The target is a DUF2141 domain-containing protein from Caulobacteraceae.

Target sequence: MLFLAAALLLLTTQAAPADSSVVVTFETGARTGSVMVALYDSEAAYNGGPAVARLAVPADGPVVARFDHLPAGDYAVKAFHDVNGDGRMNANPFGIPIEPYAFSNNAVGNMGPARWAAARFPVSGQTAQTISIR

Starting binder, a nanobody numbered sequentially along its chain: QVQLVESGGGLVQAGGSLRLSCAASGYISSIAVMGWYRQAPGKERELVAGINLIFDFTYYADSVKGRFTISRDNAKNTVYLQMNSLKPEDTAVYYCAARSLRSSRYPYWGQGTQVTVSS

Computed backbone of the complex, before any changes:
């Protein structure tokens, strides 16, 4: 009886398997620069914490971001299209073009990013998103 | 359309403080950038401070760095300009501006609020 109880506790403390994936296809307007993609695995991370993964995908071909080896769970994507390739979003915001941006589920916000509740999607196995970023 | 309404202007003595507010209404889901311009008599309109509302980074003109702070309140759809250590040279009409990613290339404008700094 004691050994069975210990074995059950050990099984409940193990990390979830990381065998899920997300494939994001971006529909861009411009074909220059790169689409900068951030993946978030929680609401706290999405709202000012660290991304669980980042990719930069050149926009001169198919714009596909692949994230492998993910635990099952809820995720959200933030992306912007760095059309000029300068990597900057913090220069004079009225004196340079505003870079296109988008969120998973093609969610929109009001004077801000889309909220987690609108952008989140469940991931179990291979999951796909198509995001318009124009 | 987008409407911008400024408030908080007035007369203040040098060294004092004012807080300007800009409330946005209408089709605000498209707004990605907001900020403040000013125009003194006989001078060109100049950008004072700006904020990218999507990624929360800010810009300040050199003449106001360290004295002015731009901020926002998402619940009220409002952007603020906290103006500290005011100088007579800050006297101007202050205009709120907003720009969307997908609309015409130039900002929506408020009607302006007068700020007068007496020596």
């Amino acid at each position: 009886m004691l050994f069975l109880a210990a074995a059950l506790l050990l099984l409940t403390t193990q990390a979830a398997p990381a065998d899920s994936s997300v494939v994001v296809t971006f529909e861009t307007g411009a074909r220059t620069g790169s689409v900068m993609v951030a993946l978030y695995d929680s609401e706290a991370a999405y709202n000012g914490g660290p991304a669980v993964a980042r990719l930069a995908v050149p926009a001169d071909g198919p714009v596909v971001a692949r994230f492998d080896h993910l635990p099952a769970g809820d995720y959200a994507v933030k992306a912007f299209h760095d059309v000029n390739g300068d990597g900057r979003m913090n220069a004079n915001p009225f004196g340079i073009p505003i870079e296109p941006y988008a969120f998973s589920n093609n969610a929109v916000g009001n004077m801000g990013p889309a909220r987690w509740a609108a952008a989140r999607f469940p991931v179990s196995g291979q999951t796909a998103q198509t995001i318009s970023i124009r | 359309q987008v409407q911008l309404v400024e408030s908080g202007g007035g007369l203040v003595q040098a060294g004092g403080s004012l807080r300007l507010s800009c409330a946005a209404s209408g089709y605000i889901s498209s707004i990605a950038v907001m900020g403040w311009y000013r125009q003194a008599p006989g001078k060109e309109r100049e950008l004072v401070a700006g904020i990218n509302l999507i990624f929360d980074f800010t810009y300040y003109a050199d003449s106001v760095k360290g004295r002015f702070t731009i901020s926002r309140d998402n619940a009220k759809n409002t952007v603020y300009l906290q103006m500290n250590s005011l100088k007579p040279e800050d006297t101007a009409v202050y205009y709120c501006a907003a720009r969307s990613l997908r609309s015409s290339r130039y900002p929506y404008w408020g009607q302006g609020t007068q700020v007068t700094v007496s020596s």

Every complex described here is a computed model, and every binding outcome is a prediction rather than a measurement.

Is predicted binding gained or reduced with L101Y? In the starting binder, the first baseline, CDR3 residue L101 rests against target I98, P100 and Y101.

Result: Neither; it is about unchanged. The binder's new tyrosine keeps those contacts and reaches target R134, hydrogen-bonding to its backbone. The site seems to have room for a ring, but the extra reach brings no clear benefit, and leucine stays.

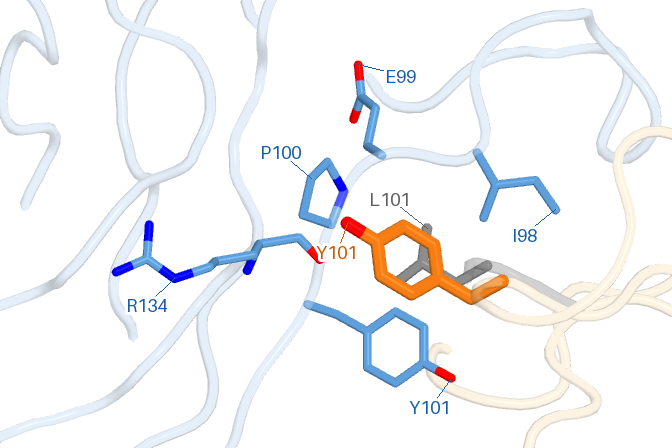
L101Y beside target I98, P100, Y101 and R134, with the old side chain in gray, the new one in orange and target residues in blue. In every panel, a dashed line is a polar contact in that particular model; the text follows the consensus of the predictions, so the two can differ.

Can I order I31A without worrying about losing binding? The binder's I31, in CDR1, lies against target M111.

Result: No, predicted binding drops. The variant cannot be placed reliably on the target, so there are no new contacts to inspect. Alanine probably leaves too little nonpolar surface to cover the methionine.

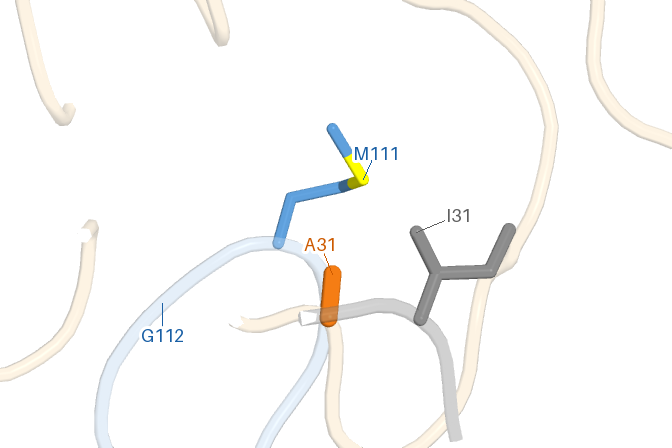
I31A near target M111 and G112.

What would you expect if N52T and R99S were applied together? In the binder, CDR2 residue N52 only grazes target M89, while CDR3 residue R99 lies along target F94 and I98 and hydrogen-bonds to the backbone of target I96.

Result: Expect weaker binding, with no dependable model of the complex. Serine is far too short to reproduce the arginine's reach, which is a plausible cause, but the effects of the two substitutions cannot be separated.

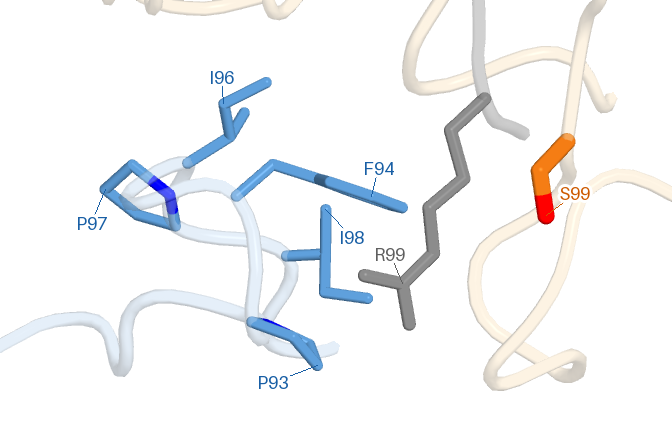
R99S near target P93, F94, I96 and I98.

Might the F57L variant be expected to bind more poorly? The binder's F57, in CDR2, contacts target M89 and N90.

Result: No; predicted binding is similar. Leucine keeps the contact with target M89 and gives up N90, suggesting that the aromatic ring contributes little here. The baseline is unchanged.

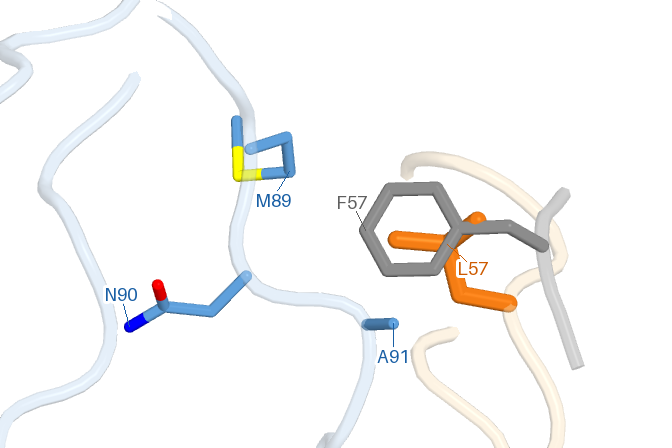
F57L beside target M89, N90 and A91.

Would you classify the variant combining I31T and F55L as affinity-enhancing, affinity-reducing or neutral? Binder I31 touches target M111, and binder F55, in CDR2, sits against target F80, M89 and Y101.

Result: Affinity-reducing, by prediction, and no trustworthy binding arrangement emerges. Both substitutions shrink a hydrophobic side chain that meets hydrophobic target residues. The loss fits the earlier I31A result, although either change could be responsible.

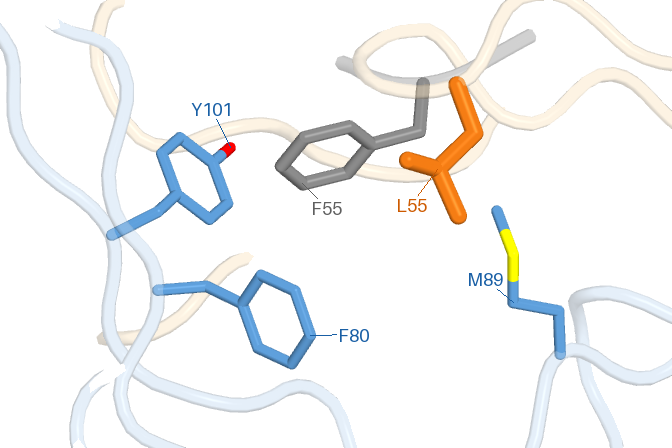
F55L near target F80, M89 and Y101.

Is F57R expected to increase the binder's affinity? It replaces the CDR2 phenylalanine that touches target M89 and N90 with a long, positively charged side chain.

Result: Yes, an increase is expected, and F57R joins the baseline. The arginine only brushes target R88 and M89, and binder L101 loses its contact with target P100, so the contacts do not explain the gain. Together with F57L, this suggests an edge position that needs no large hydrophobic group.

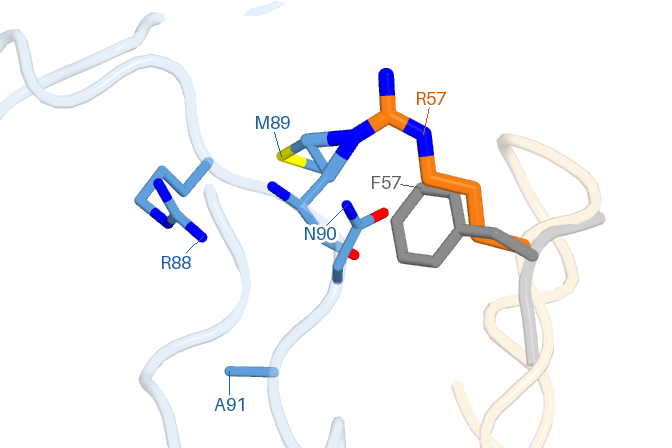
F57R beside target R88, M89, N90 and A91.

Does Y59E raise or lower predicted binding? In the baseline carrying F57R, CDR2 residue Y59 lies against target A91, N92 and P93.

Result: It lowers it, so tyrosine stays. The glutamate touches target N92, P93 and F94. Binder N52 gains contact and a backbone hydrogen bond with target A91, and binder L101 regains target P100. However, binder V33 and Y37 lose target F94, and binder A32 loses target I98. The lost nonpolar packing may outweigh the additions.

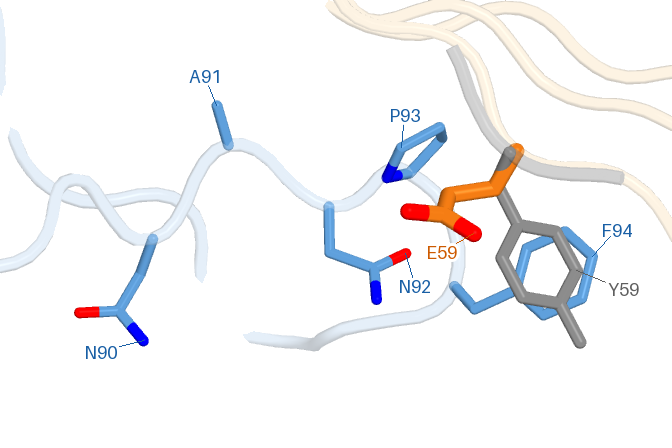
Y59E beside target A91, N92, P93 and F94.

Can I order L53F and expect to keep binding? The binder's L53, in CDR2, is another of the side chains around target M111.

Result: No, predicted binding falls sharply. Phenylalanine still touches target M111, and binder L101 picks up target P100. Elsewhere, binder A32 loses target I98, framework residue L47 loses target N92, and binder R99 loses a hydrogen bond to the backbone of target P93. The bulkier ring may shift the binder enough to disturb distant contacts.

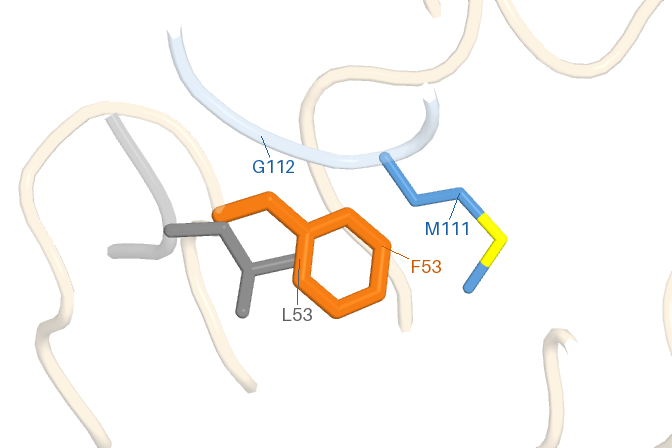
L53F beside target M111 and G112.

What would you expect from applying I54S and F55Y together? In the baseline's CDR2, I54 meets target Y101 and G112, and F55 meets target F80.

Result: Expect much weaker binding; the modelling finds no convincing placement. Serine removes most of a nonpolar side chain, while tyrosine brings a hydroxyl toward a hydrophobic patch. Either could be costly, and this variant does not distinguish them.

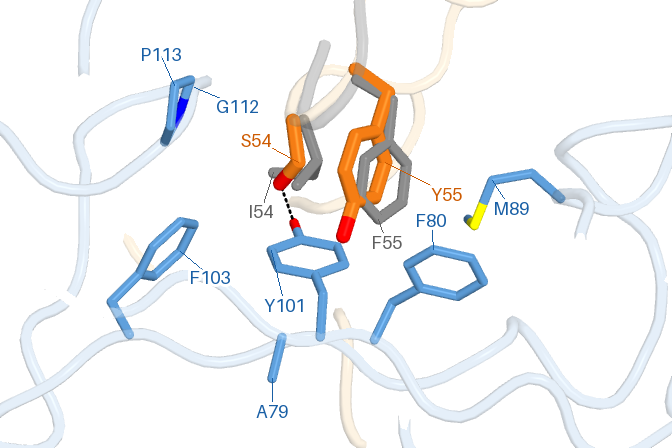
I54S and F55Y near target F80, M89, Y101, F103 and G112.

Might the L101F variant be expected to bind more poorly? In the current baseline, binder L101 contacts target I98 and Y101.

Result: No; binding is predicted to be much the same. Phenylalanine keeps both contacts and adds target P100 and R134. As with tyrosine, a larger footprint brings no clear gain, so leucine appears sufficient and is retained.

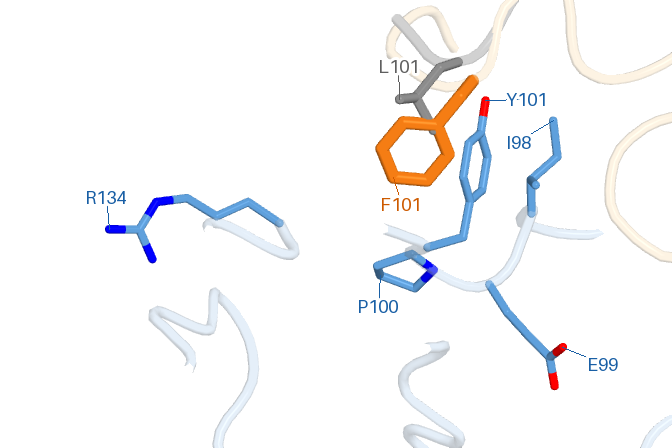
L101F beside target I98, P100, Y101 and R134.

Is the variant combining G35Q and L53A best classed as affinity-enhancing, affinity-reducing or neutral? Binder G35, in CDR1, makes only marginal contact with target F94, and binder L53 rests on target M111.

Result: Strongly affinity-reducing in the prediction, with no reliable model of the bound state. Alanine may leave a gap beside the methionine, and glutamine may crowd a spot that held no side chain. Neither substitution can be blamed individually.

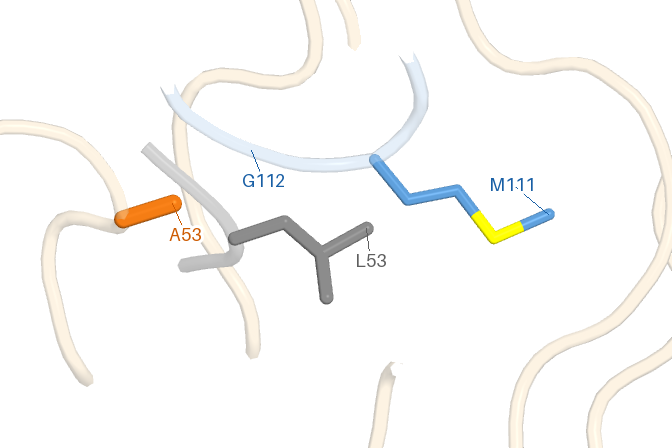
L53A near target M111 and G112.

Is I54L expected to increase affinity? It exchanges the binder's isoleucine against target Y101 and G112 for an isomer.

Result: No; a large decrease is expected, and the variant has no well-defined position on the target. Leucine matches isoleucine in size and hydrophobicity but branches one carbon farther from the backbone. That points to a requirement for shape, either against the target or within CDR2 itself.

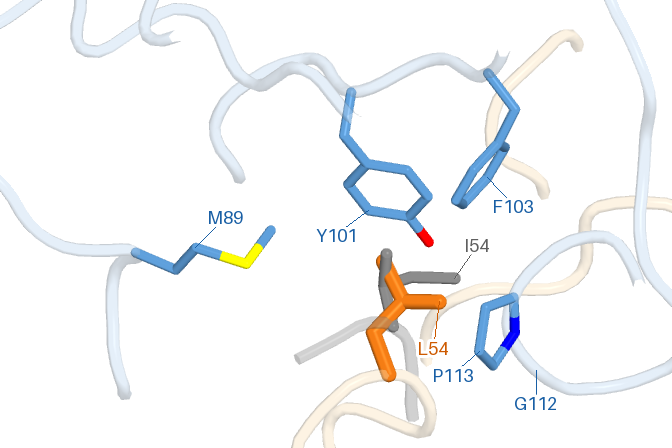
I54L near target Y101, F103, G112 and P113.

Is predicted binding gained or reduced with I28Q? The binder's I28, in CDR1, contacts target N110 and M111.

Result: Reduced. Glutamine only skims target N110 and no longer reaches M111, and the binder's framework residue R72 loses its hydrogen bond to that methionine's backbone. Binder I31 gains a backbone-to-backbone hydrogen bond with target G112, and binder I54 gains contact with target F103. These apparently do not compensate for the looser hold on M111.

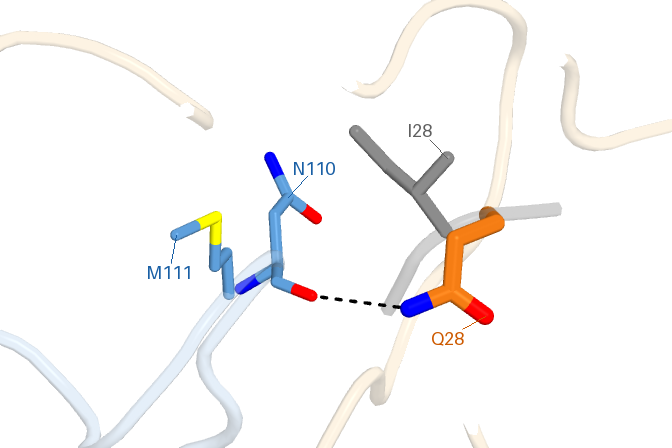
I28Q beside target N110 and M111.

Can I order I28T without worrying about losing binding? Here a threonine replaces the same binder isoleucine that touches target N110 and M111.

Result: Yes, predicted binding improves, and I28T joins F57R in the baseline. Threonine keeps the contact with target M111 and hydrogen-bonds to target N110. Binder N77 also bonds to N110, binder N74 bonds to the backbone of M111, and binder L101 regains target P100. Short and branched like isoleucine, threonine probably preserves packing that glutamine cannot, while adding a well-placed hydroxyl.

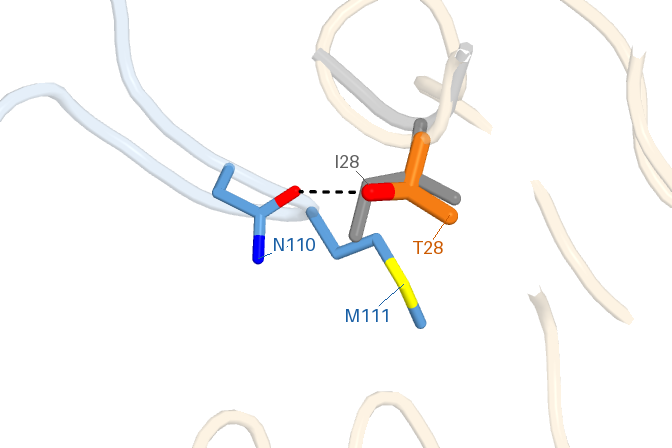
I28T beside target N110 and M111.

What would you expect if Y59E were applied to the baseline that now carries I28T and F57R? Binder Y59 here touches target N92 and P93.

Result: Expect weaker binding again, so the baseline stands. Glutamate contacts target N92, P93 and F94. Binder N52 and F55 gain contact with target A91, N52 also hydrogen-bonding to its backbone. Binder V33 and Y37 again lose target F94, and binder F55 loses target F80. The recurring pattern suggests that glutamate alone trades away useful hydrophobic contact.

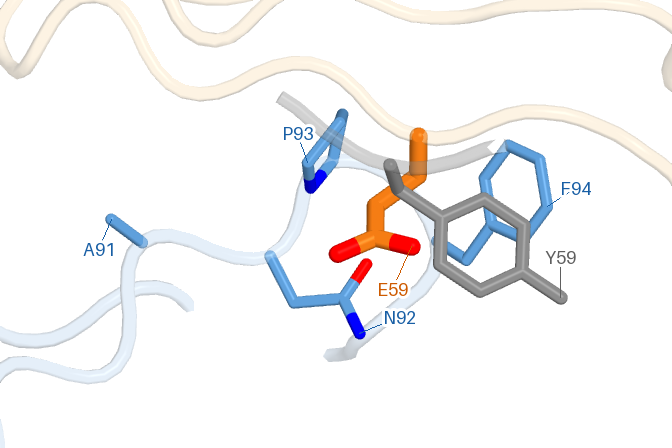
Y59E beside target A91, N92, P93 and F94.

Might the L53E variant be expected to bind more poorly? It puts a negative charge in place of the binder leucine that lies against target M111.

Result: Yes, far poorer binding is expected, and no credible complex is obtained. Burying a carboxylate beside methionine would cost it its water without supplying a charged partner. Since phenylalanine also fares badly, this position seems to need both nonpolar character and the right size.

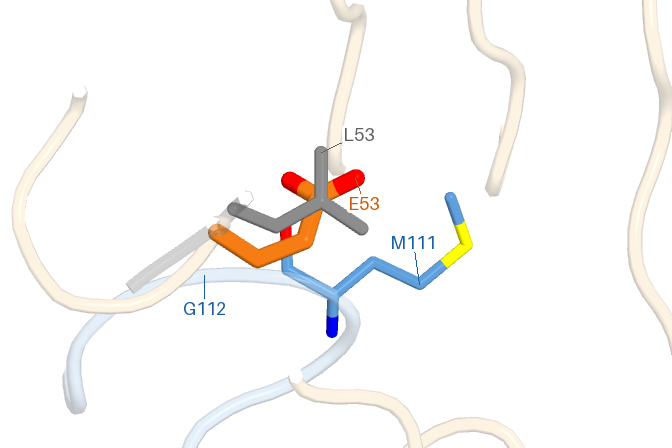
L53E near target M111 and G112.

How would you classify the variant combining I31A and I54M: affinity-enhancing, affinity-reducing or neutral? Binder I31 contacts target M111, while binder I54 contacts target Y101 and G112.

Result: Predicted to be strongly affinity-reducing, with the binder's placement left uncertain. I31A was already unfavorable alone on an earlier baseline. Flexible, unbranched methionine may also be a poor replacement for I54, in keeping with the leucine result, but its share is unknown.

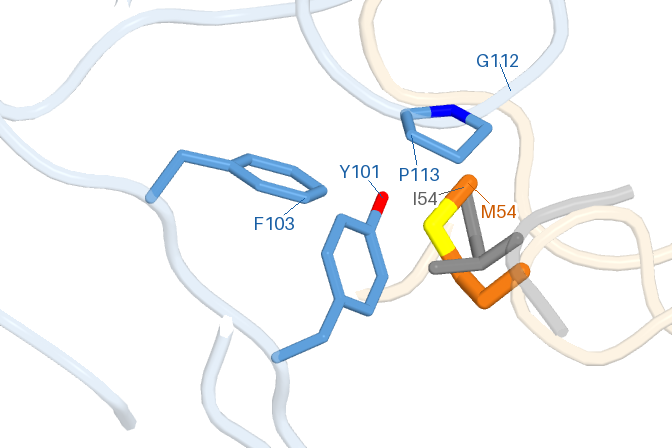
I54M near target Y101, F103, G112 and P113.

Are G35N and Y59E together expected to increase affinity? Binder G35 is only just in contact with target F94, and binder Y59 lies against target N92 and P93.

Result: Yes, an increase is expected, and both enter the baseline. The new N35 hydrogen-bonds to the backbone of target P93, and E59 touches target P93 and F94. Binder N52 and F55 again gain target A91, including the backbone hydrogen bond from N52, while binder V33, Y37 and A97 lose target F94. Y59E alone was unfavorable on this same baseline, so G35N makes the difference, perhaps by anchoring the target loop. Whether it would help without Y59E is untested.

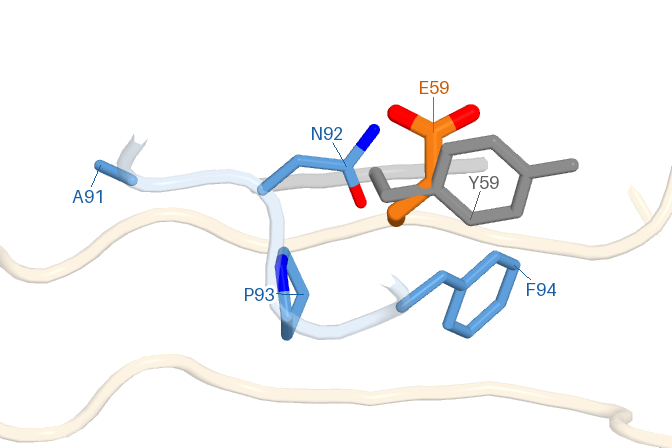
Y59E beside target A91, N92, P93 and F94.

The best design carries I28T, G35N, F57R and Y59E. It is predicted to bind far better than the starting nanobody, and its interface is modelled with confidence.

Its sequence: QVQLVESGGGLVQAGGSLRLSCAASGYTSSIAVMNWYRQAPGKERELVAGINLIFDRTEYADSVKGRFTISRDNAKNTVYLQMNSLKPEDTAVYYCAARSLRSSRYPYWGQGTQVTVSS

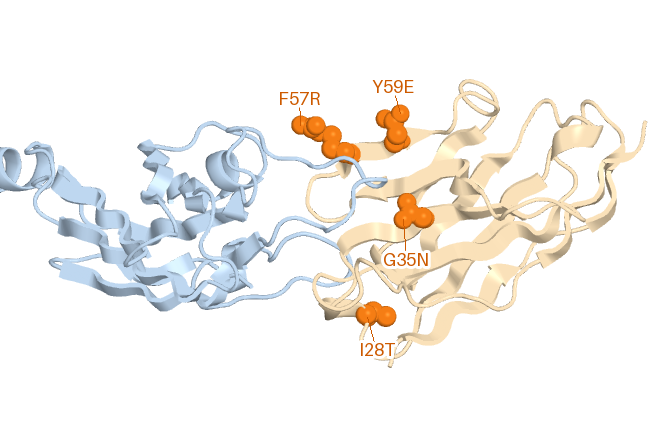
The whole final complex, with the target in pale blue, the binder in pale orange and side chains that differ from the start as orange spheres.

The predictions favor a binder that fits closely around target M111 and the neighboring Y101 and G112. Keep isoleucine at binder positions 31 and 54 and leucine at 53. At position 28, a short, branched hydrogen-bonding side chain, threonine, serves both target N110 and M111, supported by the binder's framework residues R72 and N77.

Along the target loop from M89 to P100, the models favor backbone hydrogen bonds alongside nonpolar contact. Binder N52 bonds to target A91, binder N35 to target P93, and binder R99 to target P93 and G95, while binder V33 and L47 cover target P93, F94 and I98 between them. Binder F55 and R99 are prudent to keep, although they were changed only in pairs. There is more freedom at binder position 57, where arginine does best of those tried, and at 101, where leucine and aromatic rings perform alike.

The predictions argue against alanine at binder position 31, a ring or negative charge at 53, even the change to leucine at 54, glutamine at 28, and glutamate at 59 without asparagine at 35.